Mutating a minibinder against RNA 2',3'-cyclic phosphodiesterase

The target is RNA 2',3'-cyclic phosphodiesterase from a Calditrichota bacterium.

Target sequence: MEKIRTFVAIAISPELQQAFGELLQAMRRIPGDVKWVAPESIHLTLKFLGELTPDEVHRVFQGVETAVANTPAFSLATAGQGAFPSLKNPRVFWIGLKESGDGRLIPLQKRIEEALQTQGFAPEKRRFKAHLTVGRVRRPRNLRAITEAFVKYPFPEITFPVKEVLVMKSRLTPQRAYYTIQKAFPLQNH

Starting binder sequence: DDEEKLAEALEFLRAYYEENRDWLEPMSINDVIWLFAHDYAIDPLDVEKFRPGFVALLRELRQ

The predicted pose of the binder on its target:
Amino acid sequence: MEKIRTFVAIAISPELQQAFGELLQAMRRIPGDVKWVAPESIHLTLKFLGELTPDEVHRVFQGVETAVANTPAFSLATAGQGAFPSLKNPRVFWIGLKESGDGRLIPLQKRIEEALQTQGFAPEKRRFKAHLTVGRVRRPRNLRAITEAFVKYPFPEITFPVKEVLVMKSRLTPQRAYYTIQKAFPLQNH
Amino acid sequence: DDEEKLAEALEFLRAYYEENRDWLEPMSINDVIWLFAHDYAIDPLDVEKFRPGFVALLRELRQ
């Protein structure tokens, strides 16, 4: 039976994608060995589920539908630069997020964890940290200069709407990985 | 090239597992691999290529 690499995510706006394009253009001018994420592939991951059967994907749909049923749409804004594990030893560069309203993101993520746990999926034990991954360090060539430039880049604070939650799949081809939507779950208007 | 990428990825997987052992230990090896790849934004094609090395390391760490 075919397995489907699945994750639950929030898409970013075209305006934010364009800002990421400008960031990546600036960062690519610095010699180094970082794989920067294409702007159209940048997203906020709410839960990574790994390889699932089609039946398991249907249970994900049921859980996400339940989790979003009473969540009004809200907004997020970009909020600074960071890295995992740390800026002193970066492996993953990211742009942070903050809520620009009633604090709806954290409760939504928690409801997704709970609803998927009811559907048989193990809950994440780590504290949720909202972030947008923008690059992965392949080798530490010139990494101090790259990190300094990344931290100093004047990335704008951009607010974007969150109107739906997506169940995504990752499909591999010999050329690249593709991210496609399996199903979209709209949040409440208002 | 691939050997260097794998050696680096194994170094990071070891650190990742050791820092998070208490809650990764009950997970399946395959789930640990995909979670690691997700957290470190590893290309899924590299995951498939490096899977045997990842499996071997995780089995070693669980002994």
């Amino acid at each position: 039976m075919e397995k489907i690499r699945t994750f639950v995510a929030i898409a970013i706006s075209p305006e934010l994608q364009q800002a990421f394009g400008e960031l990546l253009q600036a960062m690519r001018r610095i010699p180094g060995d970082v794989k920067w994420v294409a702007p159209e592939s940048i997203h906020l991951t709410l839960k990574f589920l790994g390889e699932l059967t089609p039946d398991e994907v249907h249970r994900v749909f049921q859980g996400v539908e339940t989790a979003v049923a009473n969540t009004p749409a809200f907004s997020l804004a970009t909020a600074g630069q960071g890295a995992f594990p740390s800026l002193k030893n970066p492996r993953v560069f990211w742009i942070g997020l903050k809520e620009s309203g009633d604090g709806r993101l954290i409760p939504l993520q928690k409801r997704i964890e709970e609803a998927l746990q009811t559907q048989g999926f193990a809950p994440e034990k780590r504290r949720f940290k909202a972030h947008l991954t923008v690059g992965r360090v392949r080798r530490p060539r010139n990494l101090r200069a790259i990190t300094e430039a990344f931290v100093k880049y004047p990335f704008p604070e951009i607010t974007f709407p969150v109107k739906e939650v997506l169940v995504m799949k990752s499909r591999l081809t010999p050329q690249r990985a593709y991210y496609t939507i399996q199903k979209a779950f709209p949040l409440q208007n208002h | 090239d691939d050997e260097e990428k794998l050696a680096e990825a194994l170094e990071f997987l070891r650190a990742y597992y050791e820092e998070n052992r208490d809650w990764l230990e009950p997970m399946s090896i395959n789930d640990v691999i995909w979670l690691f790849a997700h957290d470190y934004a590893i290309d899924p094609l590299d995951v498939e290529k490096f899977r045997p090395g990842f499996v071997a390391l995780l089995r070693e760490l669980r002994q």

All structures and binding effects described here are model predictions, and experiments might show something different.

1. The first design carries W34→Y/A41→W, which shrinks an aromatic side chain in the binder's helix 2 and adds a bulky one in the following loop. The reference, meaning the best design so far, is the starting binder, which cannot be placed reliably on the target, so neither old residue has known contacts. The result is a poorer predicted binder. Its placement is also uncertain, leaving no contacts to explain the decline, and both mutations are dropped.

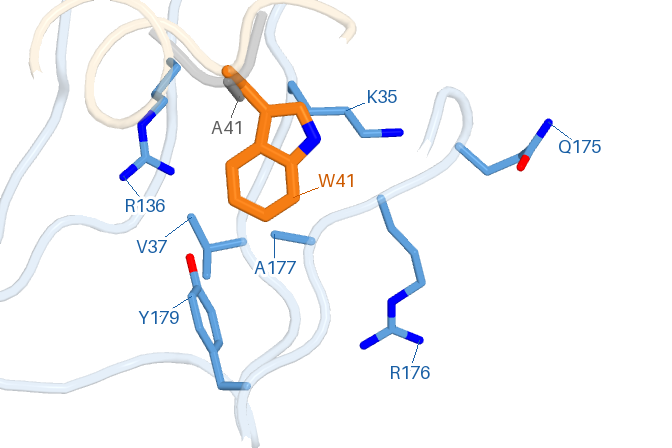
A41→W near target K35, R136 and Y179, with the old binder laid onto the new pose, the old side chain gray, the new one orange and target residues blue. These views use one predicted model apiece and draw its polar contacts as dashes; the description keeps to bonds found in a majority of the models.

2. D39→G/E48→D removes an acidic side chain from helix 2 and shortens another in helix 3. Neither original residue has an assignable partner on the target. This design, too, is a poorer predicted binder than the reference and is set aside. It has no dependable pose. Glycine tends to destabilize helices, which may contribute, but the two mutations cannot be judged separately.

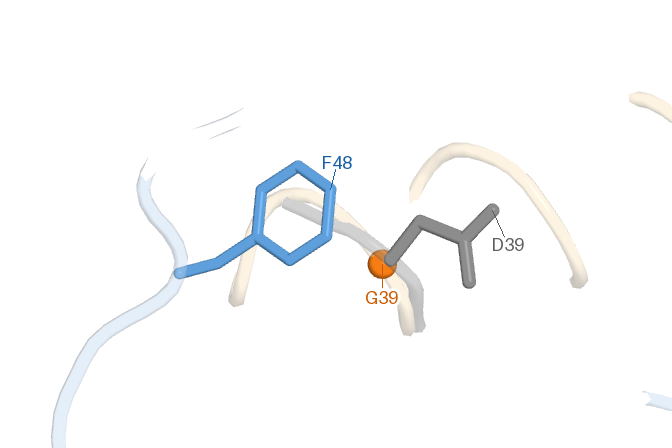
D39→G beside target F48, with the old binder superimposed on the new pose.

3. W23→E/P44→L exchanges a large aromatic residue in helix 1 for an acid, and a proline in helix 3 for a more flexible hydrophobic residue. What the old residues touch is unresolved. The pair gives a poorer predicted binder, so the reference stands. With the binder's position still unsettled, no structural cause can be identified.

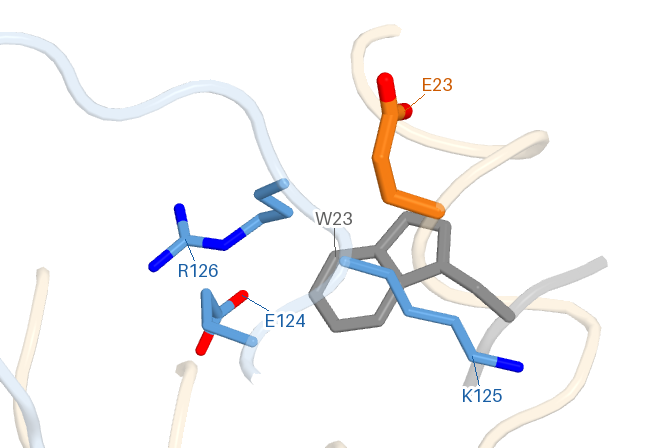
W23→E with target E124, K125 and R126.

4. L35→F/A41→L enlarges two hydrophobic side chains, in helix 2 and the loop after it, again with no trustworthy contacts to start from. The design is a poorer predicted binder and is not kept. The extra nonpolar bulk does not produce a well-defined complex, and either mutation could be responsible for the loss.

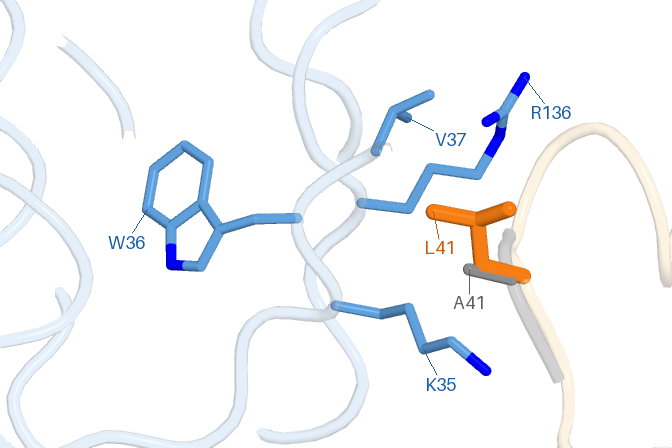
A41→L near target K35, W36, V37 and R136, with the old binder laid onto the new pose.

5. E8→F/L35→R replaces an acid in helix 1 with an aromatic ring, and the helix 2 leucine with a long, positive side chain. As before, the old residues have no defined partners. This is a far better predicted binder, and it becomes the reference. The complex can now be modelled with confidence. Binder F8 nestles against target R91, V137, R138, R139 and P140. Binder R35 lies against target F48, hydrogen bonds to its backbone and forms a salt bridge with target E124, although the like charge of target R126 is close. Valine, proline and the nonpolar stems of arginines make a plausible seat for a phenyl ring, so each mutation may anchor one helix. Their separate shares of the gain are unknown.

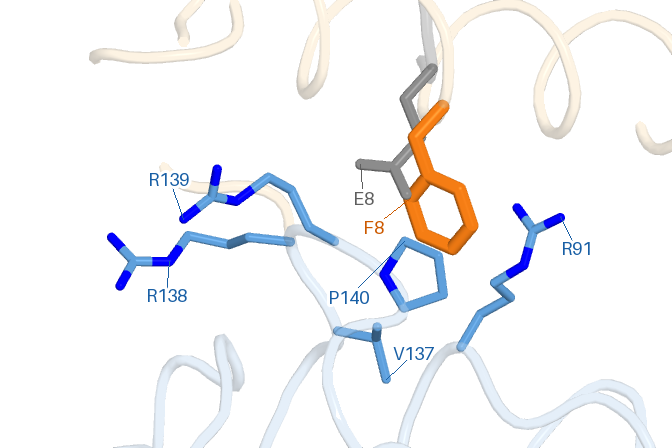
E8→F among target R91, V137, R138, R139 and P140.

6. H38→Y changes a single residue in helix 2. In the reference, this histidine rests against target F7, T45 and F48 and hydrogen bonds to T45. With tyrosine, the design is a poorer predicted binder, and histidine stays. The new ring keeps all those contacts and adds a hydrogen bond to target H43, so the contacts do not explain the result. An additional hydrogen bond in a model is no guarantee of improvement.

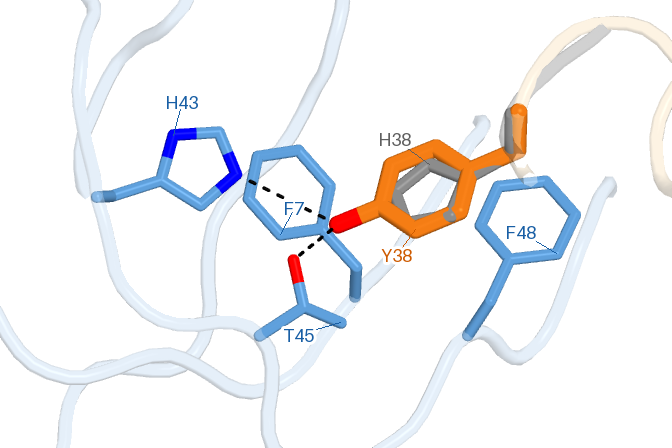
H38→Y with target F7, H43, T45 and F48.

7. W23→K/A41→D introduces charges at two separate sites. Binder W23 lies along target E124, K125 and R126, while binder A41 touches target R136 and hydrogen bonds to it through the backbone. What results is a far poorer predicted binder, and both mutations are discarded. The pose becomes unreliable again, so no new contacts can be assigned. Losing the broad tryptophan ring and putting lysine beside two basic target residues is a plausible cause, though the aspartate may also be costly.

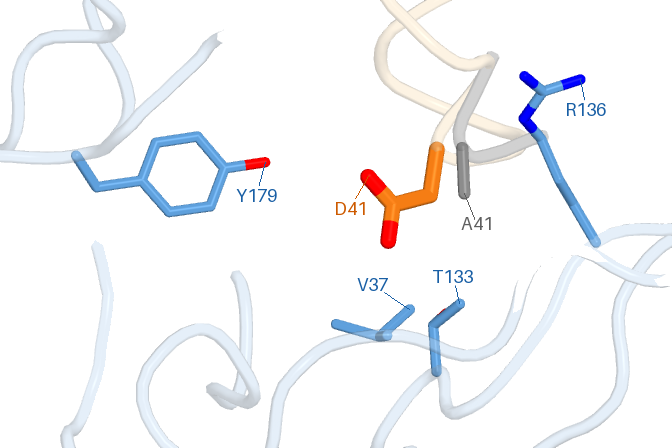
A41→D near target V37, T133, R136 and Y179, with the variant laid onto the earlier design's pose.

8. A41→V alters only the loop alanine that sits against target R136. Valine makes the design a poorer predicted binder, leaving the reference unchanged. It preserves the contact and backbone hydrogen bond with R136 and also reaches target T133, so no lost interaction accounts for the decline. Tryptophan, leucine and aspartate here also appear in poorer designs, each alongside another mutation. One inference is that this loop is best served by a small side chain.

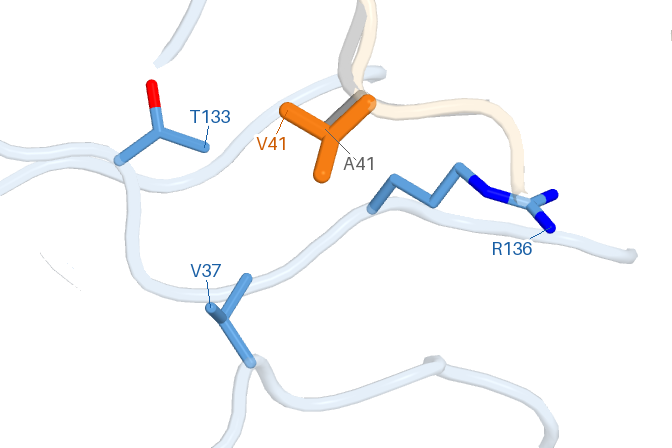
A41→V beside target V37, T133 and R136.

9. K5→E reverses a charge in helix 1, where the lysine touches target R139 and sits near the similarly positive target R138. The design is a better predicted binder and takes over as the reference. Binder E5 forms a salt bridge with target R136 and leans on R138. Elsewhere, binder F8 gains a backbone hydrogen bond to target R91, binder P44 meets target R5, and binder D46 pairs with target K35, while binder R35 loses its hydrogen bond to target F48. The likely reason for the gain is that repulsion turns into attraction at an arginine-rich patch.

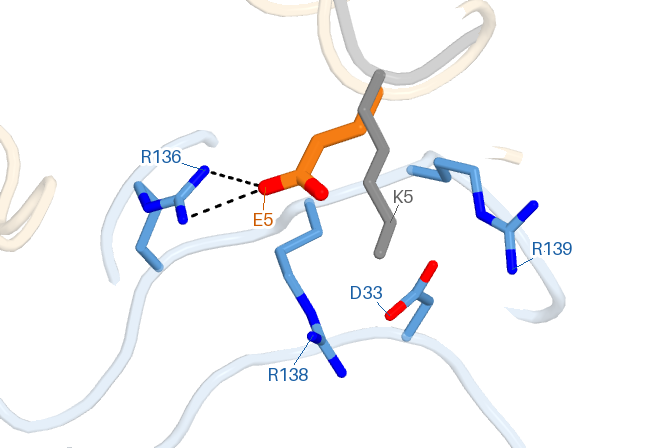
K5→E with target D33, R136, R138 and R139.

10. D1→A/E5→A removes two acids from the binder's N-terminal end. Binder D1 forms a salt bridge with target R139 but lies near the negative target D33, and binder E5 pairs with target R136. The double mutant is a poorer predicted binder, so both acids are retained. Binder A1 makes no lasting contact, and A5 touches target R138 and R139 without offering a charge. Binder D2 and D46 pick up salt bridges with target R138, apparently too little to compensate, and binder A41 loses its hydrogen bond to target R136. This fits a preference for negative charge here, without isolating either position.

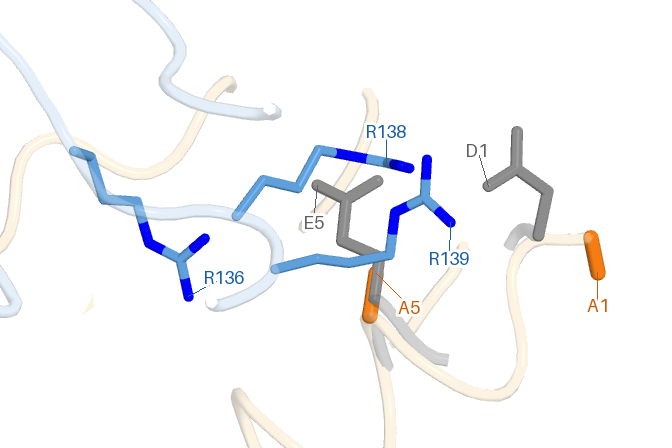
D1→A/E5→A near target R136, R138 and R139.

11. In E4→R/Y40→N, the helix 1 glutamate being replaced forms a salt bridge with target R139, and the helix 2 tyrosine rests on target F84 and V92. Predicted binding is about the same, and the reference is kept. Binder R4 still touches R139, now like charge against like, while N40 reaches only V92. The salt bridge from binder D1 to target R139 also disappears. These contacts would suggest a penalty, so they do not explain the tolerance.

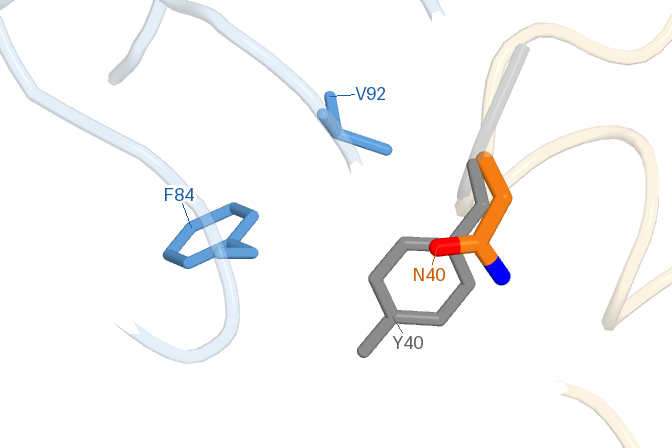
Y40→N with target F84 and V92.

12. E5→Y/F8→Q changes neighboring turns of helix 1. Binder E5 pairs with target R136, and binder F8 fills the site formed by target R91 and V137 through P140. This design is a far poorer predicted binder and is rejected. Binder Y5 touches target R138 with no salt bridge, and Q8 only grazes that arginine. The salt bridge from binder E4 to target R139 is also lost, as is the contact of binder H38 with target F7. Since the design with alanine at position 5 suffers less, losing the phenyl ring probably matters considerably, although the tyrosine may add its own cost.

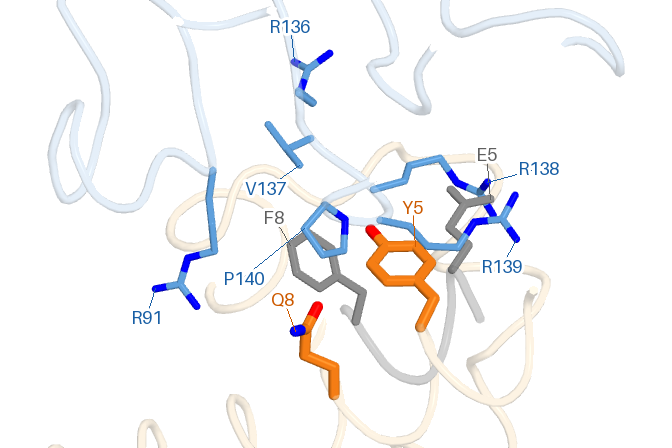
E5→Y/F8→Q with target R91 and R136 through P140.

13. N20→Y/I42→V enlarges a helix 1 asparagine that just brushes target R126 and trims a loop isoleucine that lies against target R136. The outcome is a comparable predicted binder, and neither mutation is carried forward. Binder Y20 makes fuller contact with R126 and V42 stays against R136, while binder D1 loses its salt bridge with target R139. Either the changes matter little or their effects offset each other.

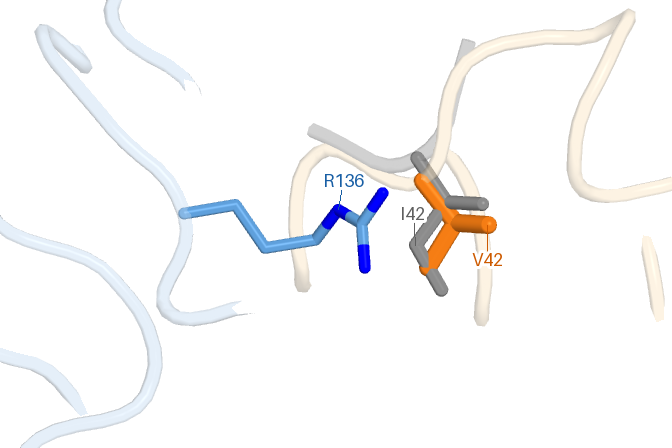
I42→V beside target R136.

14. I42→V now appears alone, shortening the side chain next to target R136 by one carbon. The design is neither a better nor a poorer predicted binder, so isoleucine remains. Valine keeps the R136 contact, binder R35 regains its hydrogen bond to target F48, and binder P44 parts from target R5. The extra carbon seems dispensable, which suggests that the tyrosine at binder position 20 in the previous design also adds little.

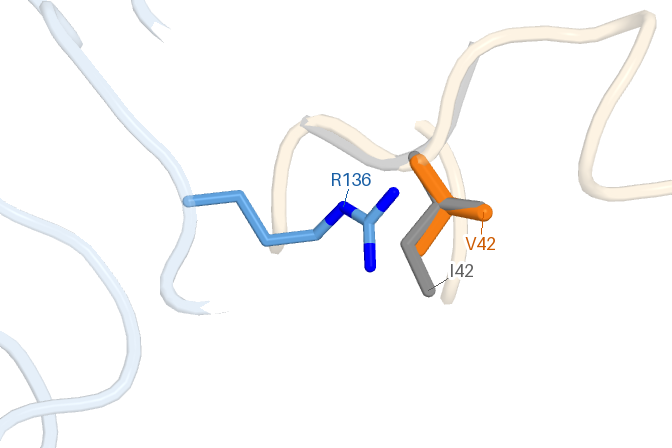
I42→V as a single mutation, with target R136.

15. A9→L/F12→S redistributes bulk along helix 1. Binder A9 has no persistent contact with the target, whereas binder F12 rests on target P85 and R91. Together the mutations yield a better predicted binder, which becomes the reference. Binder L9 reaches target R136, and S12 hydrogen bonds to target R91. Binder Y40 now touches R91 too, and binder R35 recovers its hydrogen bond to target F48, although binder A41 loses its own to R136. Leucine may cover the nonpolar stem of one arginine while serine gives the other a polar partner, but neither can be credited alone.

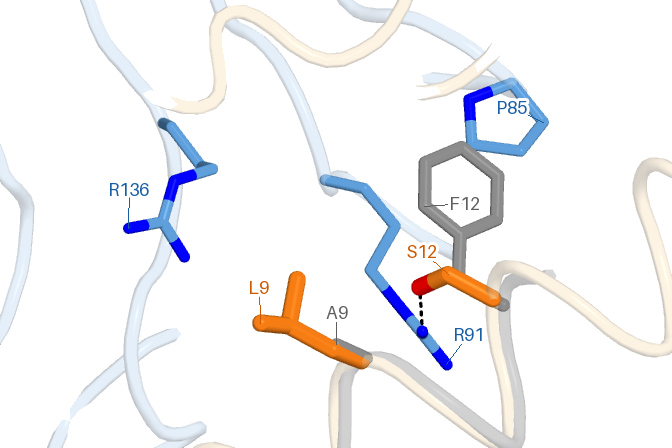
A9→L/F12→S with target P85, R91 and R136.

16. H38→D puts a short acid in place of the histidine that contacts target F7, T45 and F48 and hydrogen bonds to T45. As a predicted binder, the design is roughly level with the reference, which stays. Binder D38 touches only F48, and binder R35 loses its hydrogen bond to that residue. Aspartate thus sheds contacts at no evident cost, whereas tyrosine in design 6 adds one and fares worse. Perhaps this site tolerates a smaller residue more readily than a larger one.

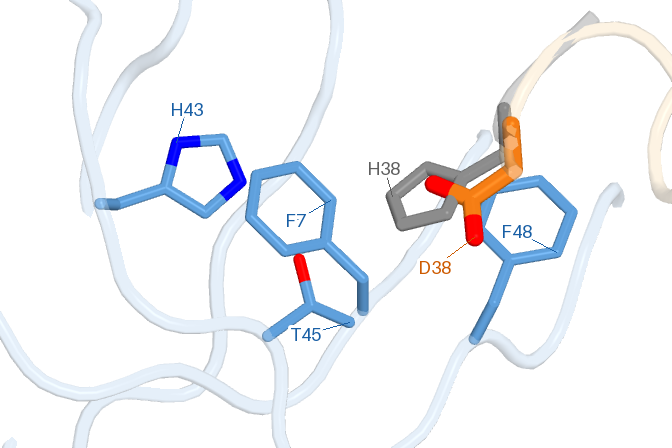
H38→D with target F7, H43, T45 and F48.

17. N30→H/P44→W places aromatic rings in helices 2 and 3. Binder N30 hydrogen bonds to target E51, and binder P44 sits against target R5, L172 and A177. Predicted binding is essentially unchanged, and the pair is not adopted. Histidine preserves the bond to E51, while tryptophan keeps R5 and L172 and trades A177 for target S170 and R171. Each new residue seems to do much the same job as the old one.

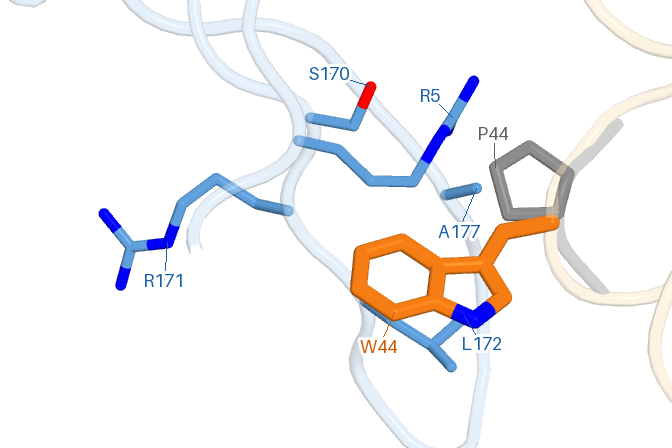
P44→W among target R5, S170, R171, L172 and A177.

18. Y16→V replaces a helix 1 tyrosine that makes only glancing contact with target R126. The design is an equivalent predicted binder, and the reference holds. Valine has no stable contact with the target, which suggests that this position contributes little to the interface.

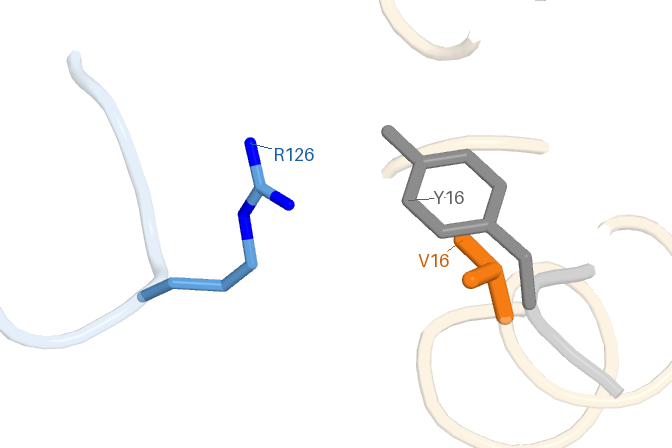
Y16→V near target R126.

The best design overall is design 15, which carries K5→E/E8→F/A9→L/F12→S/L35→R. It is a far better predicted binder than the start, and its interface is modelled with confidence.

Final binder sequence: DDEEELAFLLESLRAYYEENRDWLEPMSINDVIWRFAHDYAIDPLDVEKFRPGFVALLRELRQ

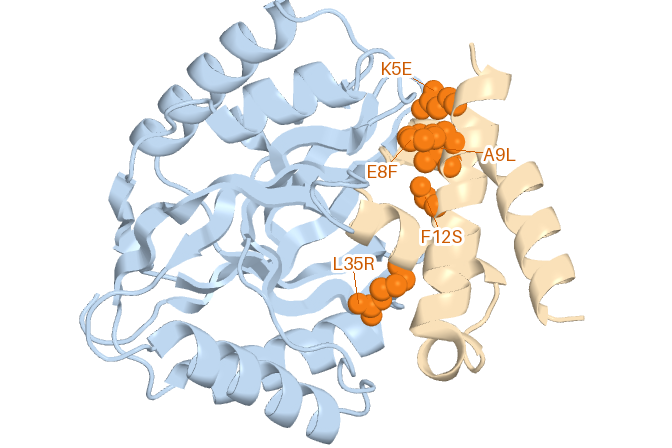
The whole final complex, with the target pale blue, the binder pale orange and the side chains that differ from the start as orange spheres.

The predictions favor a binder whose helix 1 meets the target's arginines with both nonpolar surface and negative charge. That means a phenyl ring at binder position 8, seated between target R91 and V137 through P140, and an acid at position 5, pairing with target R136 and R138. Of the retained mutations, only that acid is tested alone. Leucine at binder position 9 and serine at 12 are favored as a pair, contacting target R136 and R91 respectively.

Across the site, the favored designs have arginine at binder position 35, engaging target F48 and E124, and tryptophan at 23, lying along target E124 through R126. In the final model, binder W34 also contacts target R5, F48 and E51, and the binder acids E11, D39 and D46 form further salt bridges, though their individual worth is untested.

The predictions argue against lysine at binder position 5, anything larger than alanine at 41 and tyrosine at 38, and designs that give up the rings at 8 or 23 also fare worse. Binder positions 4, 16, 20, 30, 40, 42 and 44 each accept a substitution with little predicted effect, so they appear to leave more freedom.